# Mutating a minibinder against a DUF2513 protein

The target is a DUF2513 domain-containing protein from Bacillales.

Target sequence: MKLNHECVRHILLTVEESDNNEVLSLHFLSQKPNLHIYLESEILYTIQKLVEAGYIQATVKSTPEIQHAVISSITWNGHQFLDNIRETSIWEATKIRAAKLGSVSLPILSELAKSYITEKLGLN

Starting binder sequence: SREVIRILEAYIRKVERDIARLARKIPRTEPGGAEWEDLVDVKEFLVQLREMIKEKVRREKAAL

Modelled complex:
């Protein structure tokens, strides 16, 4: 399954907007307005990649028939990544650069966002 | 709110159905095997998740 970068951004935004007391489960995430368009399997895959990249802390538990996950927090690195891609124009430019490279990992996507921001500010 | 409580209680029922499915499958799975260990681990997690959701329901009801 390919990583869907829109799903990545929507998960992070949804988690950031949530109250501290919410149970951020796969079930609740799949029902959110920005996430209901993705299959639960795609949301779960995206959560797993966000954990592997060190952008969120989450518990993922599954069998072939039963799938559950609960997100506990966005990490420091996850917040920095989200900060760089929150603004729509930066996000669209980042996606264009990523598309030229094909399928890119989250660390590469993060570097592309940072590189674009540095360029916009004239720091390079 | 009362809508939040209803949503949480529906989620508890979903979690309980999954716990019940695992409880039926575990005795029919080879003890100590990889599949058995995964089923037990998921069930234990779901029991903990159910208690978390129940505590949130109690807090929401107390805030009414």
């Amino acid at each position: 399954m390919k990583l869907n970068h829109e799903c990545v951004r929507h998960i992070l935004l949804t988690v950031e907007e949530s109250d501290n007391n919410e149970v951020l489960s796969l079930h609740f995430l799949s029902q959110k307005p920005n996430l209901h368009i993705y299959l639960e399997s795609e949301i779960l895959y995206t959560i797993q990649k966000l954990v592997e990249a060190g952008y969120i802390q989450a518990t993922v538990k599954s069998t072939p028939e039963i799938q559950h996950a609960v997100i506990s927090s966005i990490t420091w690195n996850g917040h920095q990544f989200l900060d760089n891609i929150r603004e729509t124009s930066i996000w669209e430019a980042t996606k264009i650069r990523a598309a030229k490279l094909g399928s890119v990992s989250l660390p590469i996507l993060s570097e592309l966002a940072k590189s674009y921001i540095t360029e916009k500010l004239g720091l390079n | 709110s009362r809508e939040v409580i209803r949503i949480l209680e529906a989620y508890i029922r979903k979690v309980e159905r999954d716990i019940a499915r695992l409880a039926r499958k575990i005795p029919r799975t080879e003890p100590g095997g990889a599949e058995w260990e995964d089923l037990v681990d998921v069930k234990e997690f779901l029991v903990q998740l159910r208690e978390m959701i129940k505590e949130k329901v109690r807090r929401e009801k107390a805030a009414l």

All structures and binding effects described here are computed predictions, not measurements.

## Variant 1: L46N

L46N, in the binder's helix 2, is predicted to weaken binding greatly. The leucine rests against target H68, whereas the asparagine variant has no reliable bound structure. A polar amide may be costly to bury here. The starting design remains the current lead.

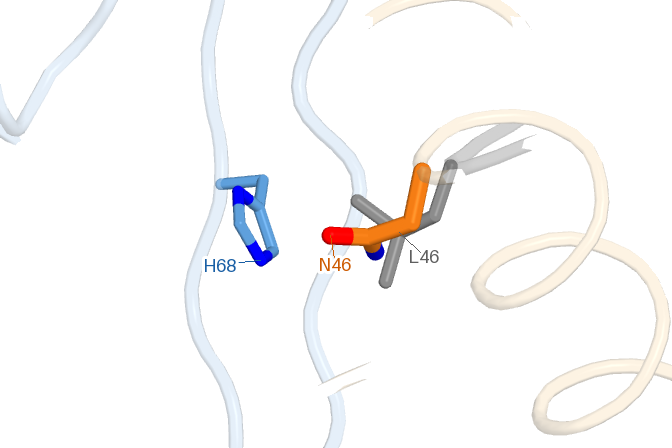
L46N beside target H68, with the old side chain gray, the new one orange and the target residue blue. In every panel, a dashed line is a polar contact in that particular model; the text goes by what most predictions agree on, which may be fewer bonds.

## Variant 2: V42L

V42L, in helix 2, leaves predicted affinity about the same. Valine touches target K61 and T63, while leucine touches K61 and I66. Binder F45 gains contact with target H68 as binder K14 loses target H27. These exchanges seem to cancel, and valine stays.

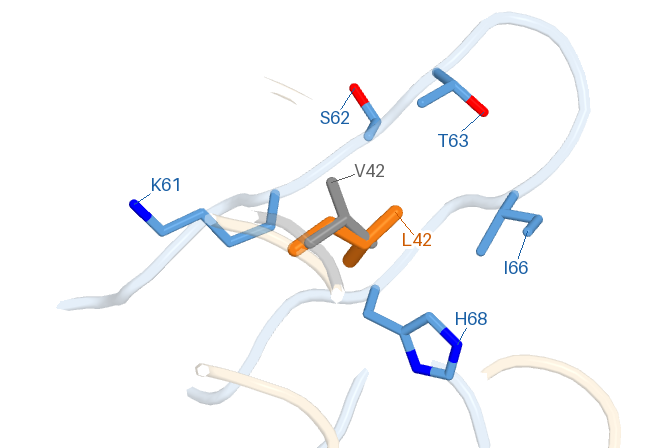
V42L among target K61, S62, T63, I66 and H68.

## Variant 3: L22N and R59V

With L22N in helix 1 and R59V in helix 2, predicted affinity is lower. L22 lies against target I66 and R59 only grazes target N21, but the variant cannot be placed with confidence. Lost hydrophobic packing at I66 is a plausible cause, although neither mutation is tested alone. Both are dropped.

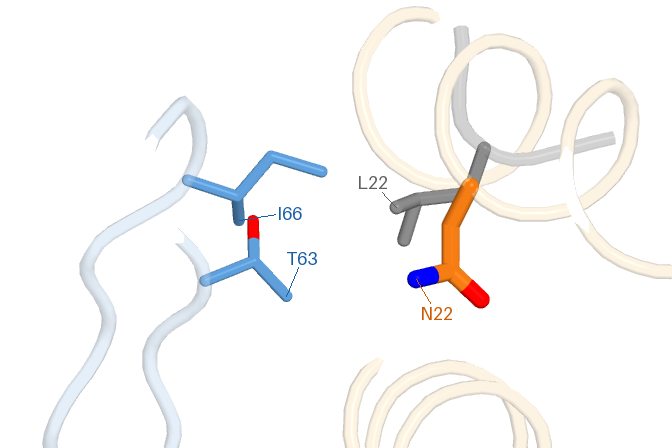
L22N near target T63 and I66.

## Variant 4: K14L and I53L

K14L in helix 1 and I53L in helix 2 are together predicted to strengthen binding. Contact between position 14 and target H27 becomes marginal, while L53 reaches target V23, where isoleucine has no steady partner. Leucine's different branching may fit this hydrophobic spot better, but the credit belongs to the pair. This variant becomes the current lead.

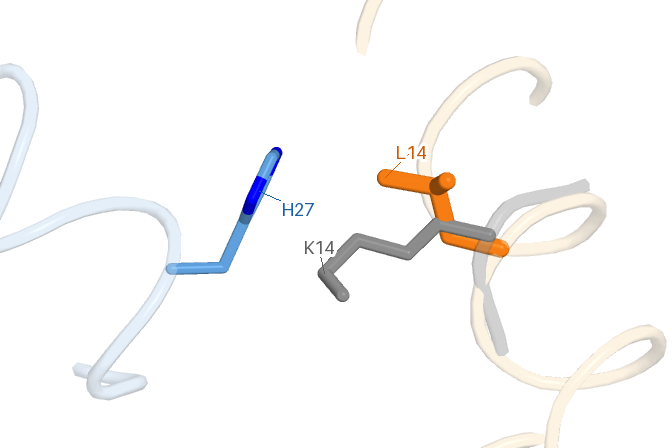
K14L beside target H27.

## Variant 5: L8F and D18K

With L8F and D18K, both in helix 1, the design is far less likely to bind, by the model. In the current lead, L8 meets target F28, and D18 touches target I66 and hydrogen-bonds to target H68. No dependable complex emerges for the variant. Either added bulk or charge reversal could be responsible, and neither mutation is kept.

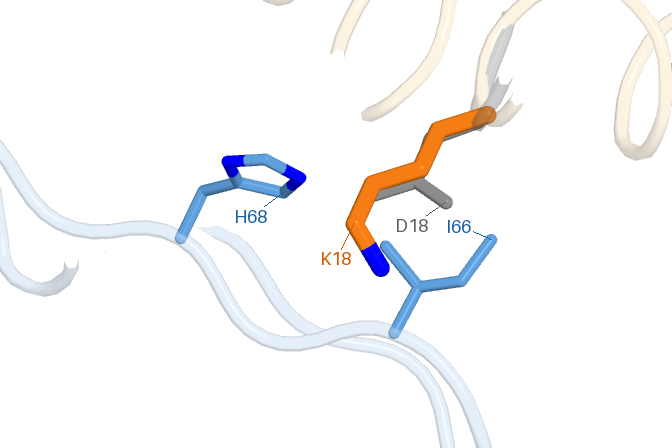
D18K near target I66 and H68, with the variant superimposed on the earlier design's pose.

## Variant 6: D38N

D38N, in helix 2, gives much higher predicted affinity. Aspartate makes no lasting target contact, but asparagine hydrogen-bonds to the backbone of target S62. The two are similar in size, yet the neutral amide can donate a hydrogen bond, which may explain the gain. Although binder V42 loses contact with target T63, D38N joins the current lead.

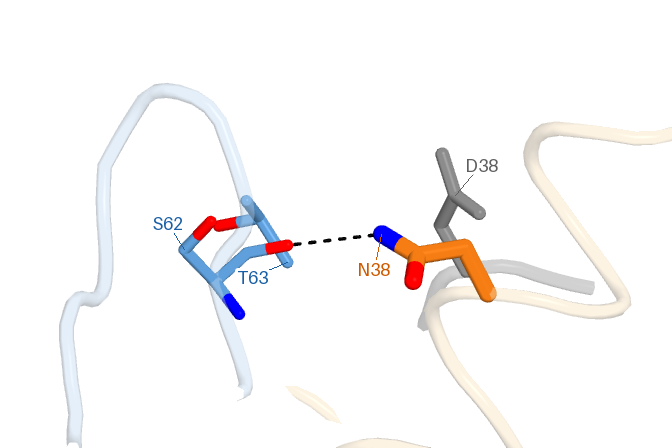
D38N beside target S62 and T63.

## Variant 7: D18A

D18A, in helix 1, is predicted to weaken binding sharply. Alanine cannot reproduce aspartate's hydrogen bond to target H68 and offers less surface to target I66, and the binder's placement becomes uncertain. This suggests that losing D18 could also account for variant 5. Aspartate is retained.

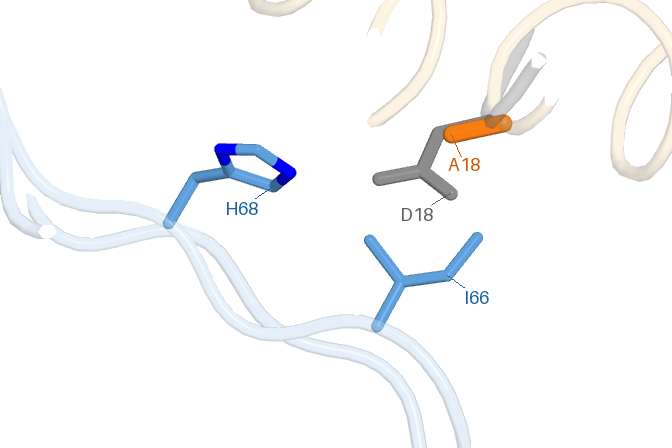
D18A near target I66 and H68.

## Variant 8: K56E

Predicted affinity is much lower with K56E, in helix 2. Lysine leans on target V23, whereas glutamate hydrogen-bonds to that residue's backbone and contacts target E22. Binder R59 gains a hydrogen bond to the target N21 backbone, but binder I7 and Y11 both lose target F28. Repulsion between the glutamates may shift the binder. The current lead keeps K56.

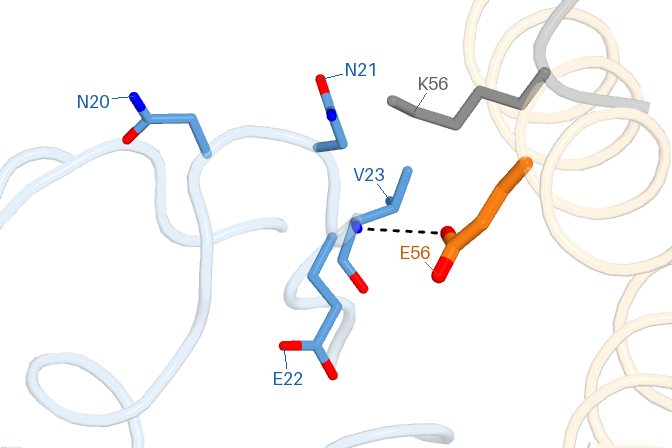
K56E alongside target N20, N21, E22 and V23.

## Variant 9: Y11F and L49I

Combining Y11F in helix 1 with L49I in helix 2 is predicted to weaken binding greatly. Lacking tyrosine's hydroxyl, F11 loses the hydrogen bond to target S25 and sits against target H27, F28 and Q31. I49 presses more closely on target V70 than leucine does. Binder L14 gains target H27, while binder L8 loses target F28. This variant alone cannot separate the two mutations, and both are discarded.

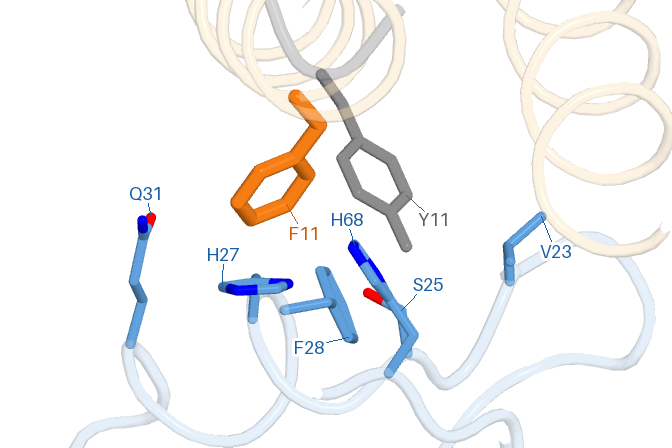
Y11F among target V23, S25, H27, F28, Q31 and H68.

## Variant 10: L46H

L46H, in helix 2, makes the design much less likely to bind, by the model. Leucine's packing against target H68 gives way to an uncertain binding mode. As with asparagine, a polar group seems poorly suited to this site, so leucine stays.

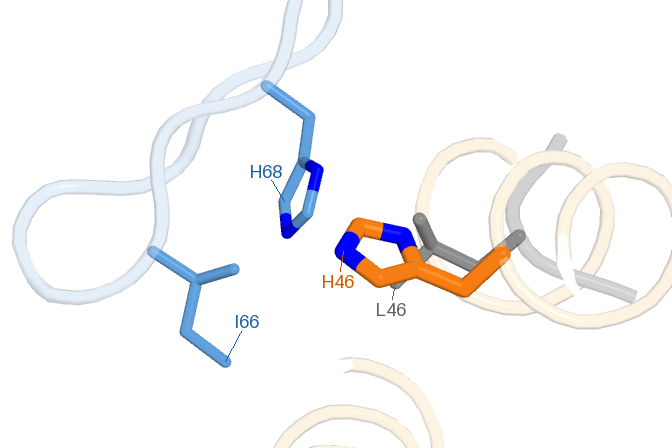
L46H near target I66 and H68.

## Variant 11: L8V

L8V, in helix 1, lowers predicted affinity. Leucine packs against the ring of target F28, which the shorter valine scarcely reaches. Reduced contact may contribute, as may valine's β-branching, which is less favorable in a helix. The current lead is unchanged.

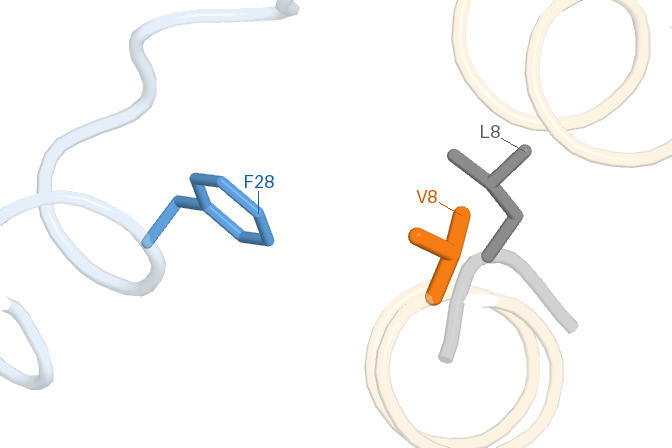
L8V beside target F28.

## Variant 12: L14Q

L14Q, in helix 1, is predicted to weaken binding. Leucine only brushes target H27 and H68, and glutamine brushes H27 alone. Such faint contacts do not explain the outcome. L14 is kept.

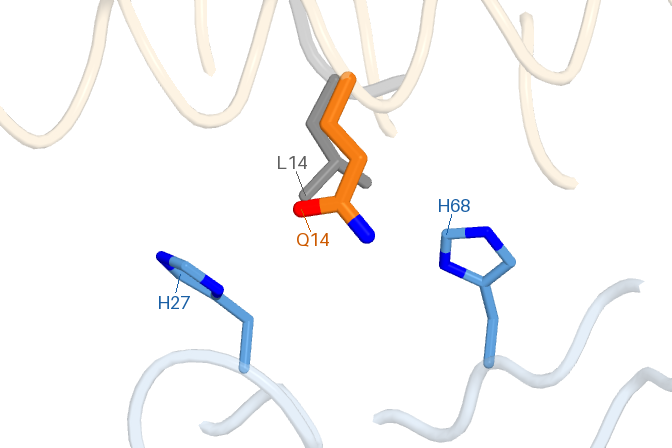
L14Q near target H27 and H68.

## Variant 13: I7K

With I7K, in helix 1, the design is more likely to bind, by the model. Isoleucine lies against target F28 and lysine hardly touches it, so contacts do not account for the gain. Lysine may simply suit a partly exposed helical position better. I7K enters the current lead.

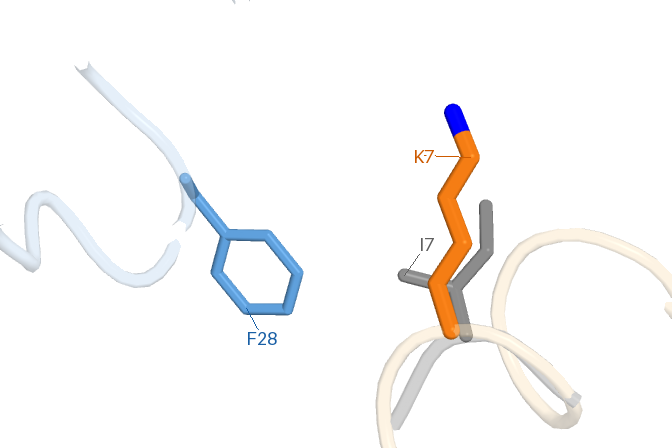
I7K beside target F28.

## Variant 14: L8A and L46A

L8A in helix 1 and L46A in helix 2 together leave predicted affinity essentially unchanged. The alanines retain only traces of the leucines' contacts with target F28 and H68, respectively. However, binder V42 gains target T63, and binder F45 gains target H68 and A69, which may compensate. The earlier losses at positions 8 and 46 therefore seem to involve shape or polarity more than the absence of leucine. The current lead stands.

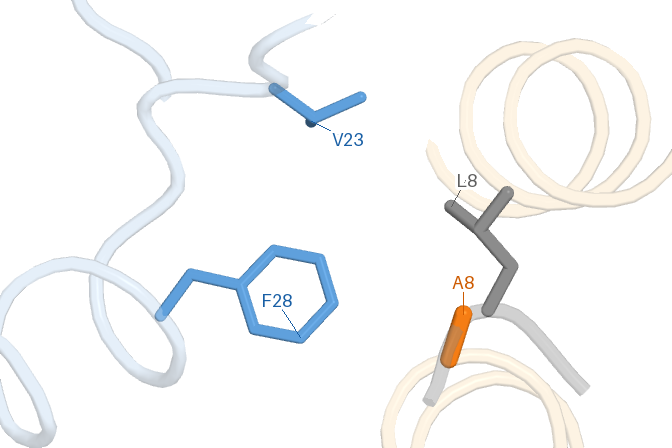
L8A near target V23 and F28.

## Variant 15: Y11F

Y11F alone, in helix 1, has no clear effect on predicted binding. The ring still lies against target S25, H27 and F28, so the lost hydrogen bond to S25 appears dispensable. This points to L49I, or the combination, as the problem in variant 9, although the background now includes I7K. Tyrosine stays.

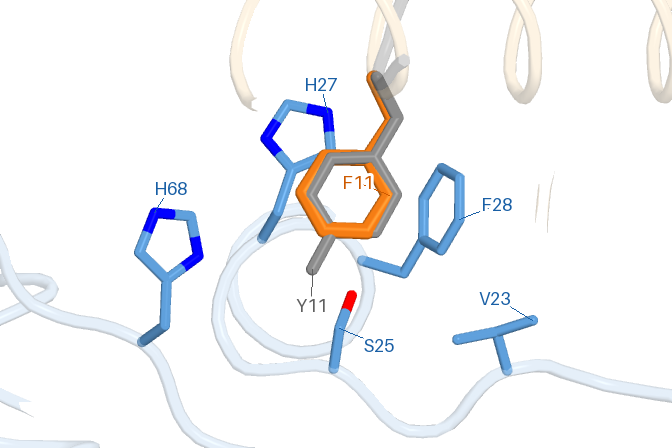
Y11F among target V23, S25, H27, F28 and H68.

## Variant 16: V42G

Predicted affinity is far lower with V42G, in helix 2. Valine sits against target K61 and S62, while glycine only skims K61 and I66. Binder R21 and K25 gain contacts with target E65, but binder D18 and R21 lose their packing on target I66, and binder Y11 loses its hydrogen bond to target S25. Glycine probably leaves a gap and loosens the helix. The mutation is dropped.

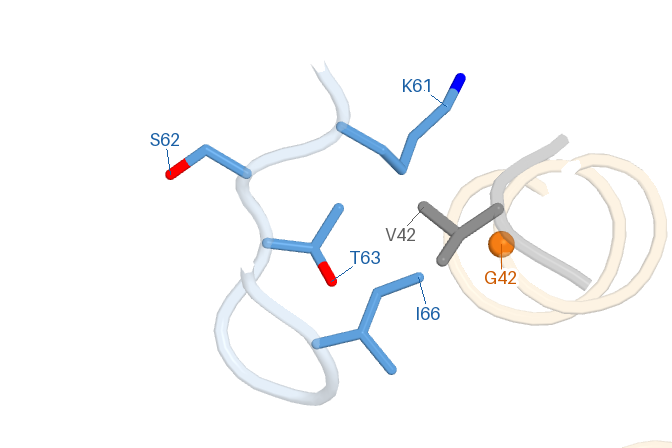
V42G among target K61, S62, T63 and I66.

## Variant 17: L49W and L53F

L49W and L53F, both in helix 2, are predicted to weaken binding. L49 makes only glancing contacts, whereas W49 meets target V23 and V70. F53 keeps target V23 and adds target F28. Meanwhile, binder Y11 loses both its packing and its hydrogen bond at target S25. The larger rings may wedge the neighboring surfaces apart, and neither is kept.

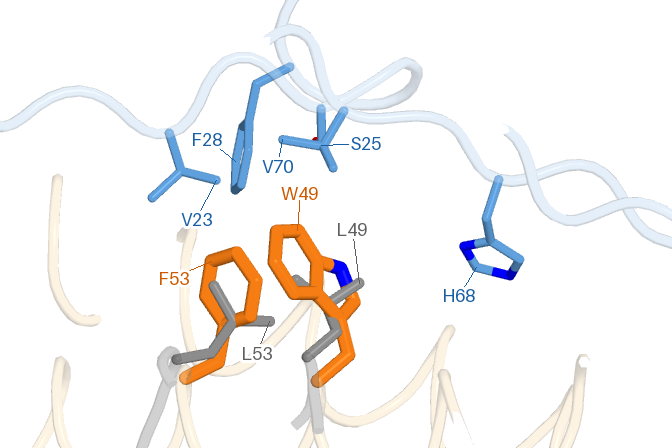
L49W and L53F with target V23, S25, F28, H68 and V70.

## Variant 18: D41N

With D41N, in helix 2, the design is about as likely to bind, by the model. A hydrogen bond replaces the salt bridge to target K61, and the packing persists. A neutral polar partner appears sufficient, though the current lead keeps D41.

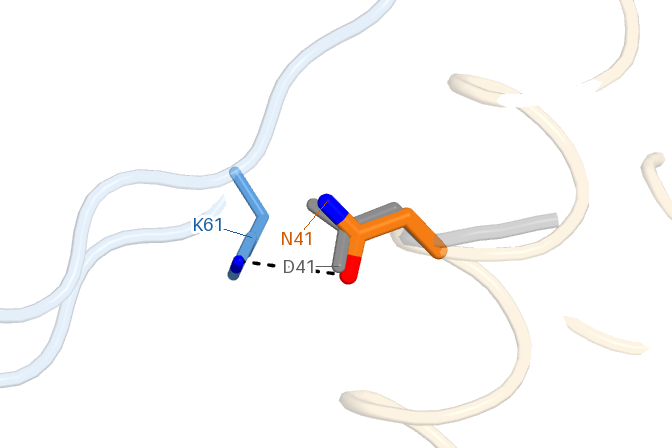
D41N beside target K61.

## What the target wants from a binder

The best design overall is variant 13, which carries I7K, K14L, D38N and I53L and has much higher predicted affinity than the start.

Final binder sequence: SREVIRKLEAYIRLVERDIARLARKIPRTEPGGAEWENLVDVKEFLVQLREMLKEKVRREKAAL

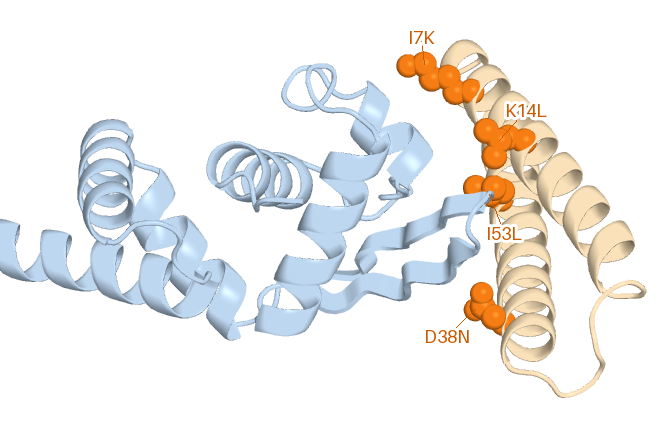
The final complex, with the target pale blue, the binder pale orange and the side chains that differ from the start as orange spheres.

The predictions favor two polar anchors on the binder: aspartate at 18, hydrogen-bonded to target H68, and asparagine at 38, bonded to the target S62 backbone. Position 41 can meet target K61 with either aspartate or asparagine.

Around these, they favor an aromatic ring at 11 against target H27 and F28, and valine or leucine at 42 against target K61. Leucines at 14 and 53 are favored as a pair, and lysine is preferred to isoleucine at 7. Binder L22 covers target I66, and binder F45, never mutated, spans target T59, K61 and V70. Binder positions 8 and 46 accept leucine or, when changed together, alanine.

The predictions argue against removing D18 and against valine at 8, glutamine at 14, glycine at 42, asparagine or histidine at 46, paired large aromatics at 49 and 53, and glutamate at 56, next to target E22.